# Substitutions in a minibinder against a YbjN domain-containing protein

The target is a YbjN domain-containing protein from Rhodopirellula baltica.

Target sequence: MEPFVPAIWNVLHDGGIQRIEGTIPGDIHVHVSIEYLRERFGDEGDTIIVTLFDCDVFSHRLNNAEHAVSDLTAIANESLTILSTEMEGPLCRVFTGVGVLEVRCDGGAISLDSGRNVSLEELISVAEAYLDEWELRSKSSR

Starting minibinder sequence: MTDEELEEVARKILPELAPVLARTTDYEEILAPLEEALAKYVPEDFKDDILRVHRRQQREEPGNSTLRRVFSIMWVFVRR

A model of the two together, with the target as the first chain:
């Protein structure tokens, strides 16, 4: 079990899936829009890209649907929000509020749409900085 | 609120959100039922408690937990 990939999804909580590129089986590139984190990097661009290596499962099932959808363009058109993750054996299940995205792959990486590579620890650090600022604003308004 | 108290709240909120989640693809439609459920079970200012859970969830290895799903939705509401 590779805990790195679920951790990537967790730090991108509240992010919107905007575009998905690649093939199954193969590498998948998921473009995530999460403005309050993305803007903190300074690089021009709007998205954070999750690259998933050697995926053999990538599908989404709406809560009320009998069957999952595996067409990447169709999944991207749902404008899904990343909420939480869980593991079912080697399968990473990403809760989207309106359904579950299932992913099985051999690892992942993070980059910005500017081309800059980002480590998981760097992304976590940026997210924590945002939360620290949010907390200060919240306490100031009380 | 302790973590145990927050989990009890989440368990009470889940049944009120589940029907909405099953029928809509519009996340904004989830927020009104969530607000009503929170008003019923959480007296005031739970933002610090939800932030604490959110920070923990960002760093934790994922578990198989329905409660994590409820907390993730609550953070989206609180952050706004």
């Amino acid at each position: 079990m590779e805990p790195f990939v679920p951790a990537i999804w967790n730090v991108l909580h509240d992010g919107g899936i905007q575009r998905i590129e690649g093939t199954i089986p193969g590498d998948i590139h998921v473009h995530v829009s999460i403005e309050y984190l993305r803007e903190r990097f300074g690089d021009e661009g709007d998205t954070i890209i999750v690259t998933l290596f050697d995926c053999d499962v990538f599908s989404h099932r709406l809560n009320n649907a009998e069957h999952a959808v595996s067409d990447l363009t169709a999944i991207a058109n749902e404008s899904l929000t990343i909420l939480s993750t869980e593991m079912e054996g080697p399968l990473c299940r990403v809760f989207t509020g309106v359904g579950v995205l299932e992913v099985r792959c051999d690892g992942g990486a993070i980059s910005l749409d500017s081309g800059r590579n980002v480590s998981l620890e760097e992304l976590i650090s940026v997210a924590e900085a945002y939360l620290d600022e949010w907390e200060l604003r919240s306490k100031s308004s009380r | 609120m302790t973590d145990e108290e927050l989990e009890e709240v989440a368990r009470k909120i889940l049944p009120e959100l589940a029907p909405v989640l099953a029928r809509t693809t519009d996340y904004e439609e989830i927020l009104a039922p969530l607000e009503e459920a929170l008003a019923k079970y959480v007296p005031e200012d739970f933002k610090d408690d939800i932030l604490r859970v959110h920070r923990r969830q960002q760093r934790e290895e994922p578990g198989n937990s329905t409660l994590r799903r409820v907390f993730s939705i609550m953070w989206v509401f609180v952050r706004r």

All structures and binding outcomes described here come from computation, and none from measurement.

1. G63Q leaves predicted affinity essentially unchanged from the starting design, which is the initial reference. Gly63, in a binder loop, only grazes the target's Thr85 and Glu86, and glutamine does no more than graze Glu86. The added side chain appears to find little to hold, and it is not retained.

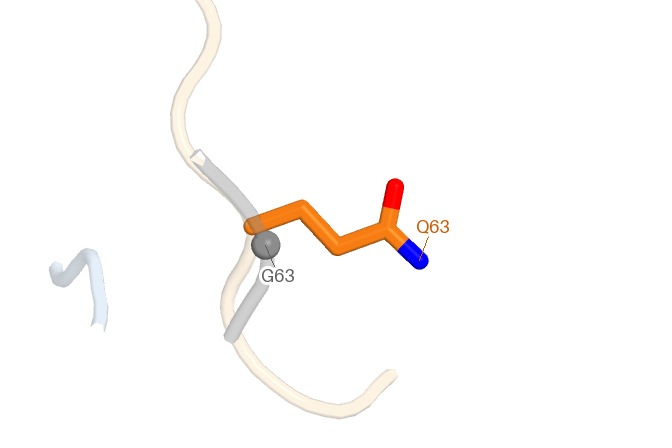
G63Q, with no target residue near enough to draw; close-ups show the old side chain in gray, the new one in orange and target residues in blue. These views use one predicted model apiece and draw its polar contacts as dashes; the discussion ignores those that don't recur across predictions.

2. N64I/R79I ranks worse than the reference. Binder Arg79, on helix 4, forms a salt bridge with the target's Asp14, lies against Tyr36 and Tyr130, and makes a backbone hydrogen bond with Trp134. Isoleucine touches Asp14, Tyr36 and Trp134 but makes neither polar interaction, although binder Arg80 now pairs with Asp14. In the binder loop, Ile64 meets target Glu86 more closely than asparagine did. Losing the arginine is a plausible cause, but the two substitutions are not separated.

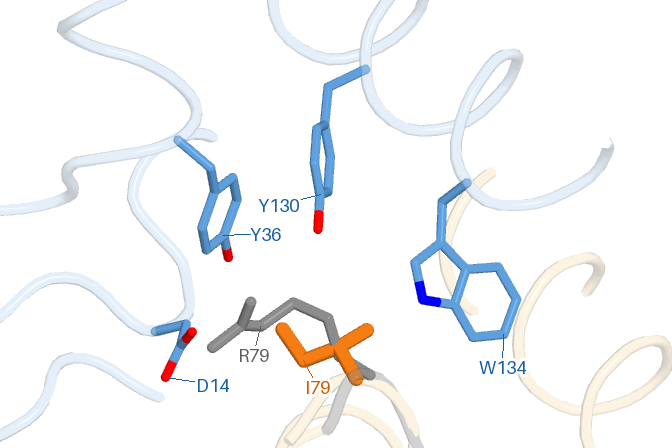
R79I with target residues Asp14, Tyr36, Tyr130 and Trp134.

3. T25S gives a predicted loss. Thr25, in a binder loop, brushes the target's Leu62, Glu78 and Val98, whereas serine settles against Val98 alone. The contacts offer no clear explanation, and the starting design remains the reference.

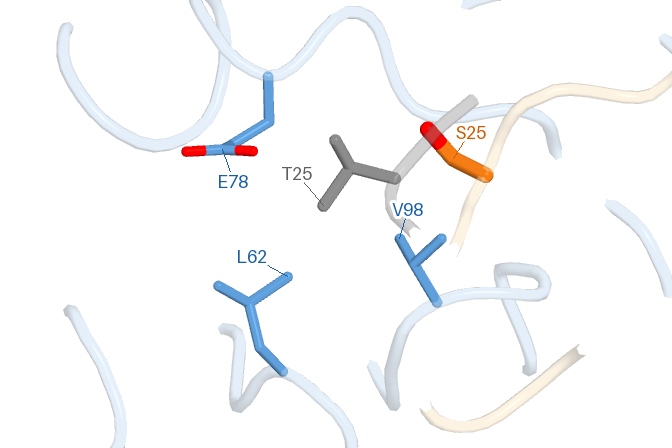
T25S with target residues Leu62, Glu78 and Val98.

4. T25S/R69Y/V76S ranks better and becomes the reference. On binder helix 4, Arg69 touches the target's Phe95 and pairs with Glu86, but also lies near the positive Arg93. Tyrosine gives up the salt bridge, removes that possible repulsion and covers Leu83, Phe95 and Gly97, a largely nonpolar patch suited to a ring. Further along the helix, Ser76 replaces valine's contact with target Asp14 by hydrogen bonds to His13 and Asp14. Binder Ser25 again meets target Val98, while binder Tyr27, Ser72 and Ile73 lose their contacts with the Leu83 and Phe95 patch. Since T25S alone is unfavorable, the gain probably arises from one or both helix 4 substitutions.

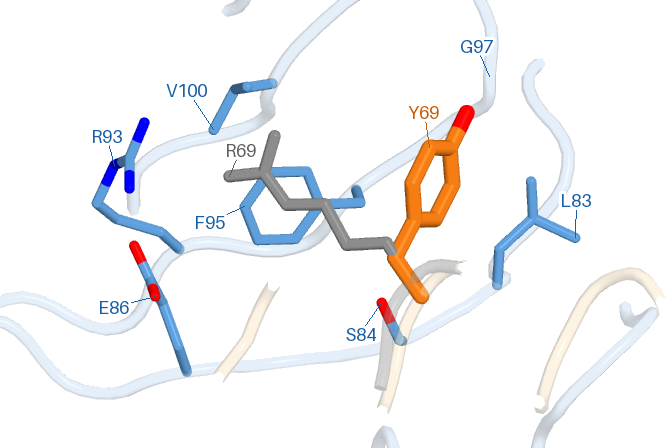
R69Y with target residues including Leu83, Glu86, Arg93, Phe95 and Gly97.

5. R55H/Q58H/R79L is far less likely to bind, by the model, and is discarded. In the reference, Arg55 on binder helix 3 rests on the target's Leu131 and forms salt bridges with Asp132 and Glu135. Binder Gln58 makes only glancing contacts, while Arg79 engages target Asp14, Tyr36, Tyr130 and Trp134. The candidate cannot be placed reliably on the target, so its own contacts are unknown. Removing two positive side chains from acidic partners may explain the loss, though no single substitution can be blamed.

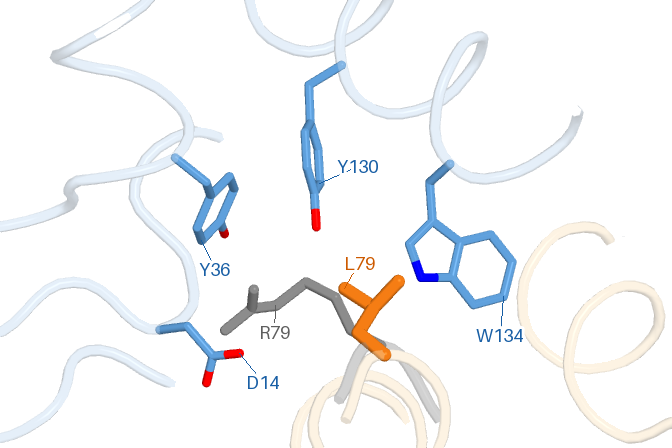
R79L, with the variant laid onto the earlier design's pose, beside target residues Asp14, Tyr36, Tyr130 and Trp134.

6. With V78K, predicted affinity is much lower. Val78, on binder helix 4, sits against the target's Trp134, and the lysine variant yields no trustworthy binding arrangement. A long, charged side chain presumably suits this aromatic contact less well than a compact hydrophobic one. Valine stays.

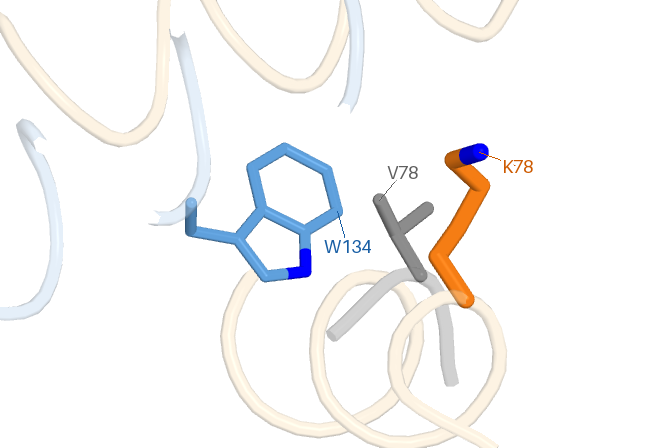
V78K with target residue Trp134.

7. Y69R/S76E is inferior by the score. Restored to the binder, Arg69 finds no lasting partner, so the tyrosine's contacts with target Leu83, Phe95 and Gly97 go unreplaced. Binder Glu76 puts a negative charge near the target's Asp14, where serine hydrogen bonded to both His13 and Asp14. Backbone hydrogen bonds from binder Leu21 to target Asn63 and from binder Ser72 to target His13 also disappear. Either substitution could contribute, and neither is kept.

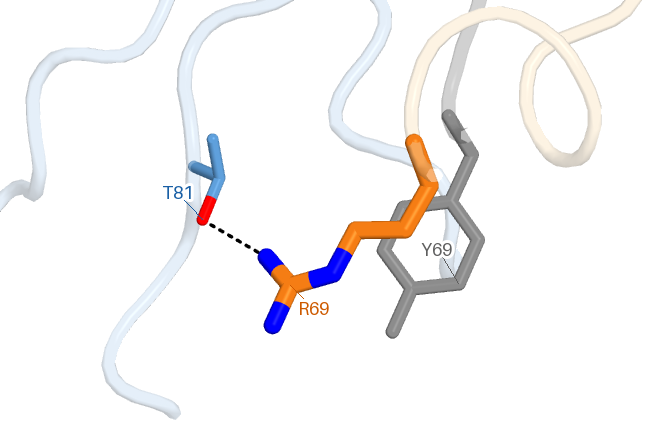
Y69R, with the old binder laid onto the new pose, beside target residue Thr81.

8. Q58L brings a predicted gain and is carried forward. Gln58, on binder helix 3, only skims the target's Asn10, Val11, Ala127 and Leu131. Leucine nestles against the last three, all nonpolar, which suggests that it fills a hydrophobic site that the polar amide uses poorly. New backbone hydrogen bonds also link binder Gln57, Tyr69 and Ser72 to target Asn10, Gly97 and Leu83, respectively.

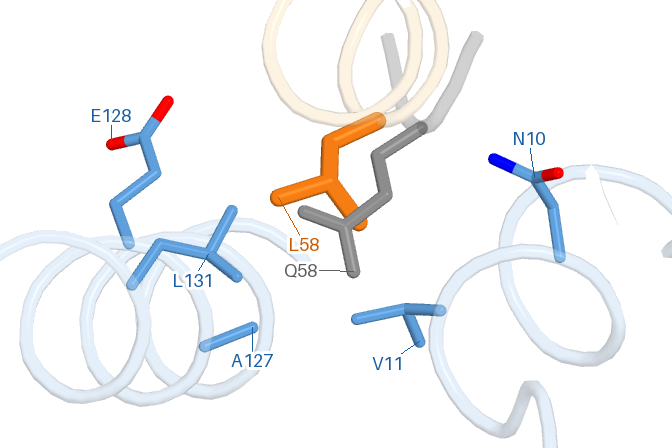
Q58L with target residues Asn10, Val11, Ala127, Glu128 and Leu131.

9. S65A ranks far worse than the new reference. Ser65, on binder helix 4, hydrogen bonds to the target's Glu86 and touches both Glu86 and Phe95. Alanine stays against Glu86 and gains a backbone hydrogen bond with Ser84, but loses the Glu86 bond and the Phe95 contact. Binder Ser72 and Ser76 lose their bonds to target His13, while binder His54 gains one. With so much rearranged, the loss need not reflect the missing hydroxyl itself and may be particular to this background.

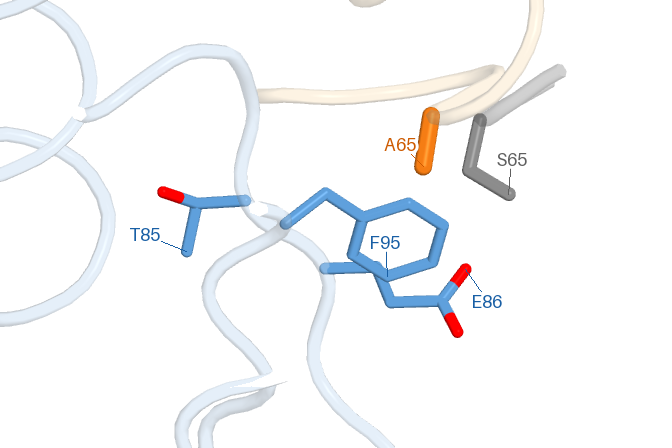
S65A with target residues Thr85, Glu86 and Phe95.

10. For P15A/Y27K/Q57S, predicted affinity is lower. Position 15, on binder helix 1, stays clear of the target as either residue, and Ser57 preserves the backbone hydrogen bond from binder Gln57 to target Asn10. The clearest local change is on binder helix 2, where Tyr27 hydrogen bonds to the target's Asp14 but lysine merely grazes Ser79 and Val98. Losing the tyrosine may matter, though its effect is not isolated here. The reference stands.

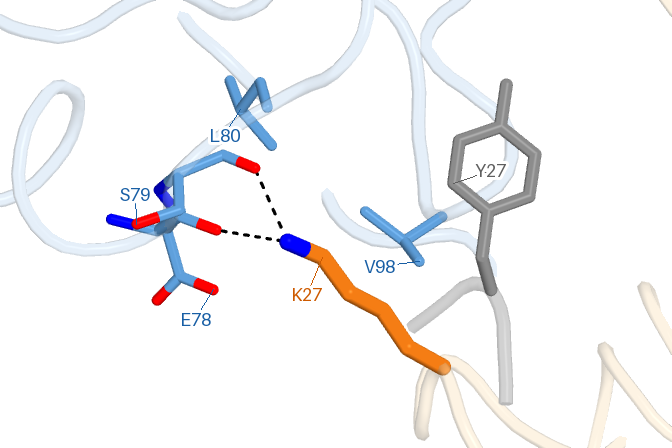
Y27K, with the old binder laid onto the new pose, beside target residues Glu78, Ser79, Leu80 and Val98.

11. H54Q/V78I is less likely to bind, by the model. His54, on binder helix 3, lies against the target's His13 and Leu131. Glutamine hydrogen bonds to His13 but gives up that close packing, and binder Ser72 and Ser76 lose their own bonds to His13. Binder Ile78 meets target Trp134 as valine does. Reduced packing at position 54 is one possible cause and the extra bulk at 78 another, and both substitutions are dropped.

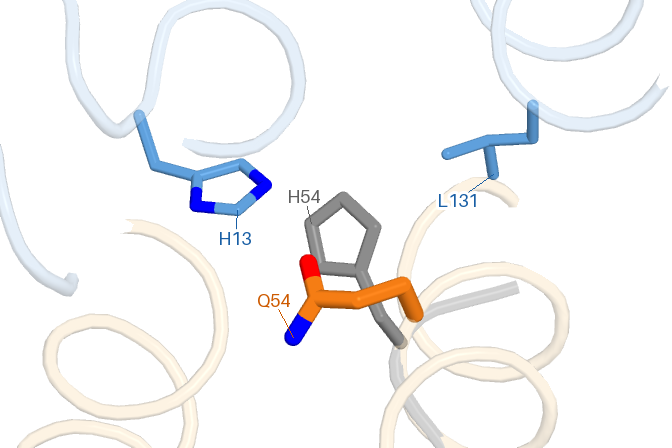
H54Q with target residues His13 and Leu131.

12. S65A/Y69F gives a predicted loss. Each substitution removes a hydroxyl from binder helix 4. Ala65 still touches the target's Glu86 and Phe95, and Phe69 covers Leu83, Phe95 and Gly97, but the hydrogen bonds to Glu86 and the Gly97 backbone are gone. Because S65A alone ranks far worse against the same reference, the result does not establish that tyrosine is better than phenylalanine.

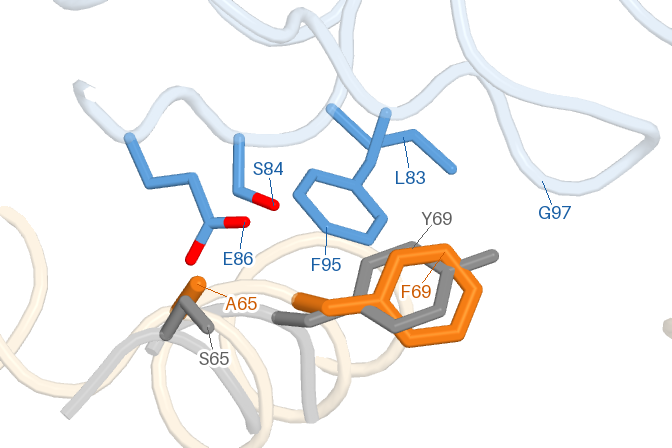
Y69F and S65A with target residues Leu83, Ser84, Glu86, Phe95 and Gly97.

13. H54N/S65A ranks about level with the reference and does not replace it. Binder Asn54 hydrogen bonds to the target's His13 and, unlike the glutamine tried earlier, keeps the Leu131 contact. Binder Ala65 trades the bond to target Glu86 for a backbone bond with Ser84 while still touching Glu86 and Phe95. H54N thus appears to offset the large loss seen with S65A alone, suggesting that these substitutions depend on their context.

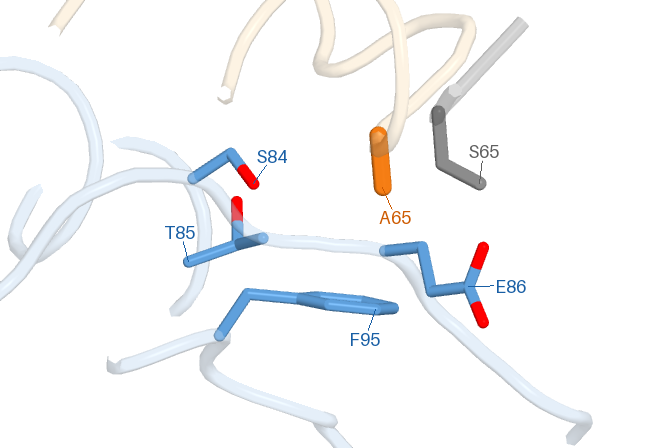
S65A with target residues Ser84, Thr85, Glu86 and Phe95.

14. R23W/Q57S is superior by the score and becomes the reference. Arg23, on binder helix 1, only brushes the target's Val98, whereas Trp23 makes a backbone hydrogen bond with Asn64. Nearby, binder Thr24, Tyr27 and Ile30 come to rest against target Val98, Leu83 and Gly97, respectively. Binder Ser57 retains the backbone bond to target Asn10, although binder Ser72 and Ser76 lose bonds to target Leu83 and His13. Closer seating of the first two helices may account for the gain, but neither substitution is tested alone.

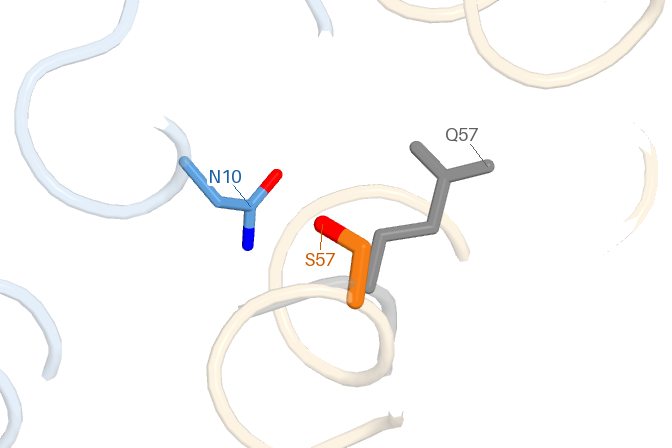
Q57S with target residue Asn10.

15. L21A lowers predicted affinity. Alanine at this position on binder helix 1 keeps leucine's backbone hydrogen bond to the target's Asn63. Binder Thr24 leaves target Val98, while binder Tyr27 and Ile73 gain contacts with target Thr81 and Leu83. The larger side chain may help position this part of the binder, although the contacts do not settle the matter. Leucine is retained.

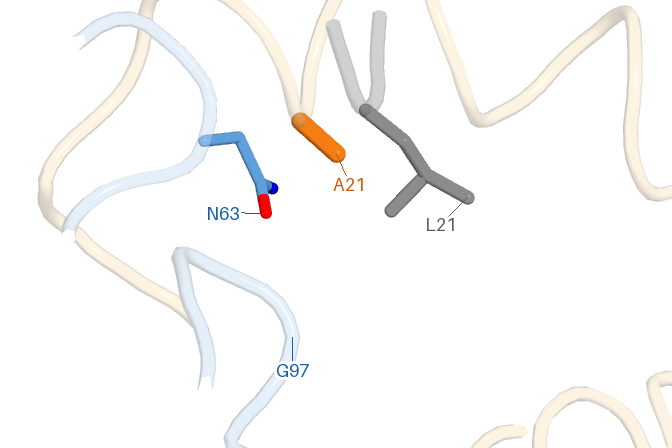
L21A with target residues Asn63 and Gly97.

16. K47G/H54N ranks worse. Lys47, on binder helix 3, lies against the target's Trp134; glycine removes that contact and may also loosen the helix. Binder Asn54 again bonds to target His13 and touches Leu131. Elsewhere, binder Trp23, Thr24 and Tyr27 lose their contacts with target Asn64, Val98 and Leu83. As H54N is tolerated in candidate 13, K47G is the likelier cause, though the backgrounds differ.

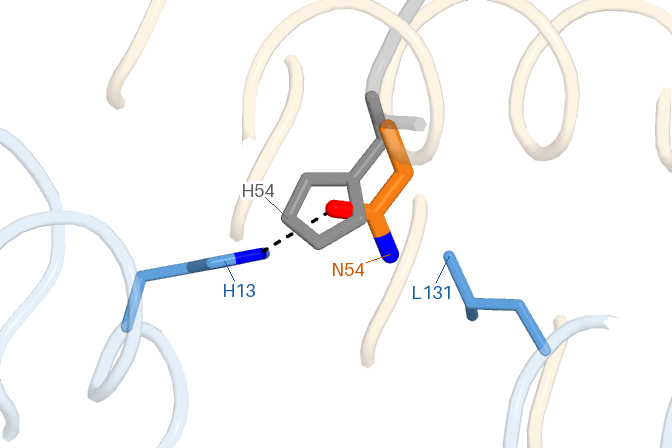
H54N with target residues His13 and Leu131.

17. Y27K on its own is inferior by the score. Binder Tyr27 rests against the target's Leu83, whereas lysine forms a salt bridge with Asp14. Binder Trp23, Thr24 and Ile30 simultaneously lose their contacts with target Asn64, Val98 and Gly97. Read with candidate 10, this suggests that the ring helps seat this side of the binder in a way that a new charge pair cannot replace.

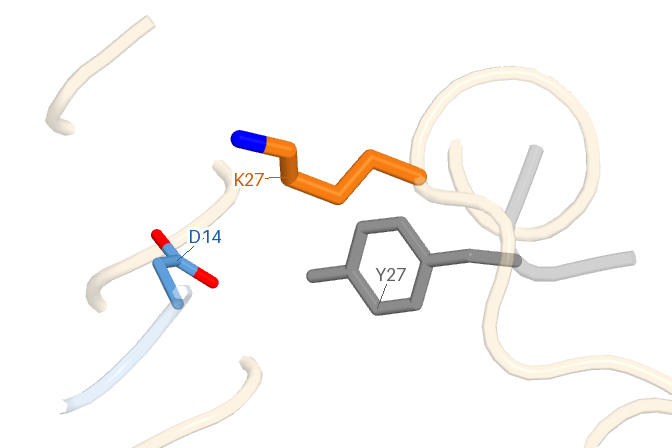
Y27K, with the old binder laid onto the new pose, beside target residue Asp14.

18. With P19E/S65A, predicted affinity is higher, and both substitutions are kept. Position 19, on binder helix 1, has no persistent target contact as proline or glutamate. Binder Ala65 touches target Glu86 without serine's hydrogen bond, and binder Ser57 loses its bond to target Asn10. However, binder Leu21 now meets target Gly97, Ala22 forms a hydrogen bond between its backbone and that of target Asn64, and Trp23 lies against Asn64. Replacing proline may let helix 1 settle more favorably, but the gain belongs to the pair, and the varied results with S65A argue against a general preference for alanine.

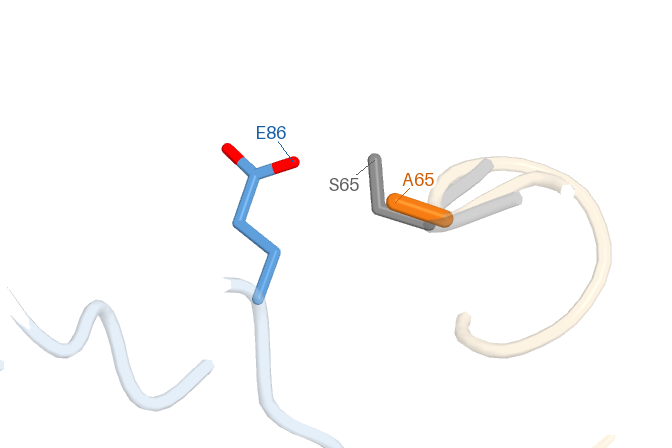
S65A with target residue Glu86.

Candidate 18 is the best design overall. It carries P19E/R23W/T25S/Q57S/Q58L/S65A/R69Y/V76S, ranks far better than the starting design and has a confidently predicted interface.

Final minibinder sequence: MTDEELEEVARKILPELAEVLAWTSDYEEILAPLEEALAKYVPEDFKDDILRVHRRSLREEPGNATLRYVFSIMWSFVRR

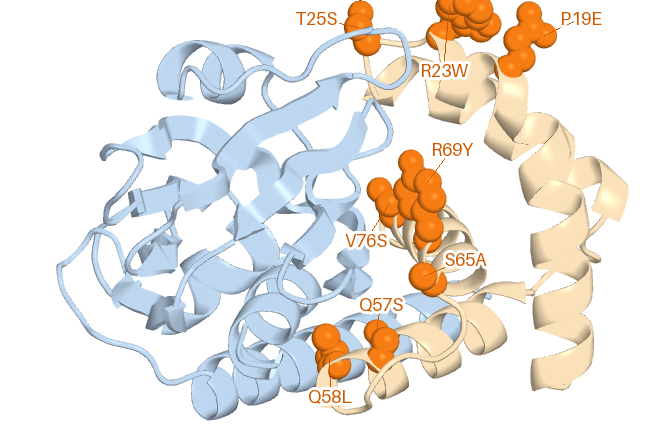
The whole final complex, with the target in pale blue, the binder in pale orange and side chains that differ from the start as orange spheres.

The predictions favor a binder that covers two largely nonpolar regions of this target. At the target's Val11, Ala127, Leu131 and Trp134, they favor leucine at binder position 58 and a compact hydrophobic residue at 78, both supported by single substitutions. Binder Leu51, Trp75 and Lys47 also cover this region, though the first two are never varied. At the target's Leu83, Phe95 and Gly97, the predictions favor aromatic side chains at binder positions 27 and 69, with leucine at 21 beside the backbone hydrogen bonds from helix 1 to target Asn63 and Asn64.

Around these regions, the favored designs keep arginine at binder position 55 for the target's Asp132 and Glu135, and at 79 for Asp14, Tyr36 and Tyr130. A small polar residue at binder position 76 suits target Asp14, and histidine at 54 covers target His13 and Leu131. The evidence for these positions comes from combined substitutions, and the choice between serine and alanine at 65 depends on the rest of the sequence.

The predictions disfavor lysine at binder positions 27 and 78 and alanine at 21. Less certainly, they disfavor glycine at 47, an acidic side chain facing target Asp14, and removal of the arginines at 55 and 79.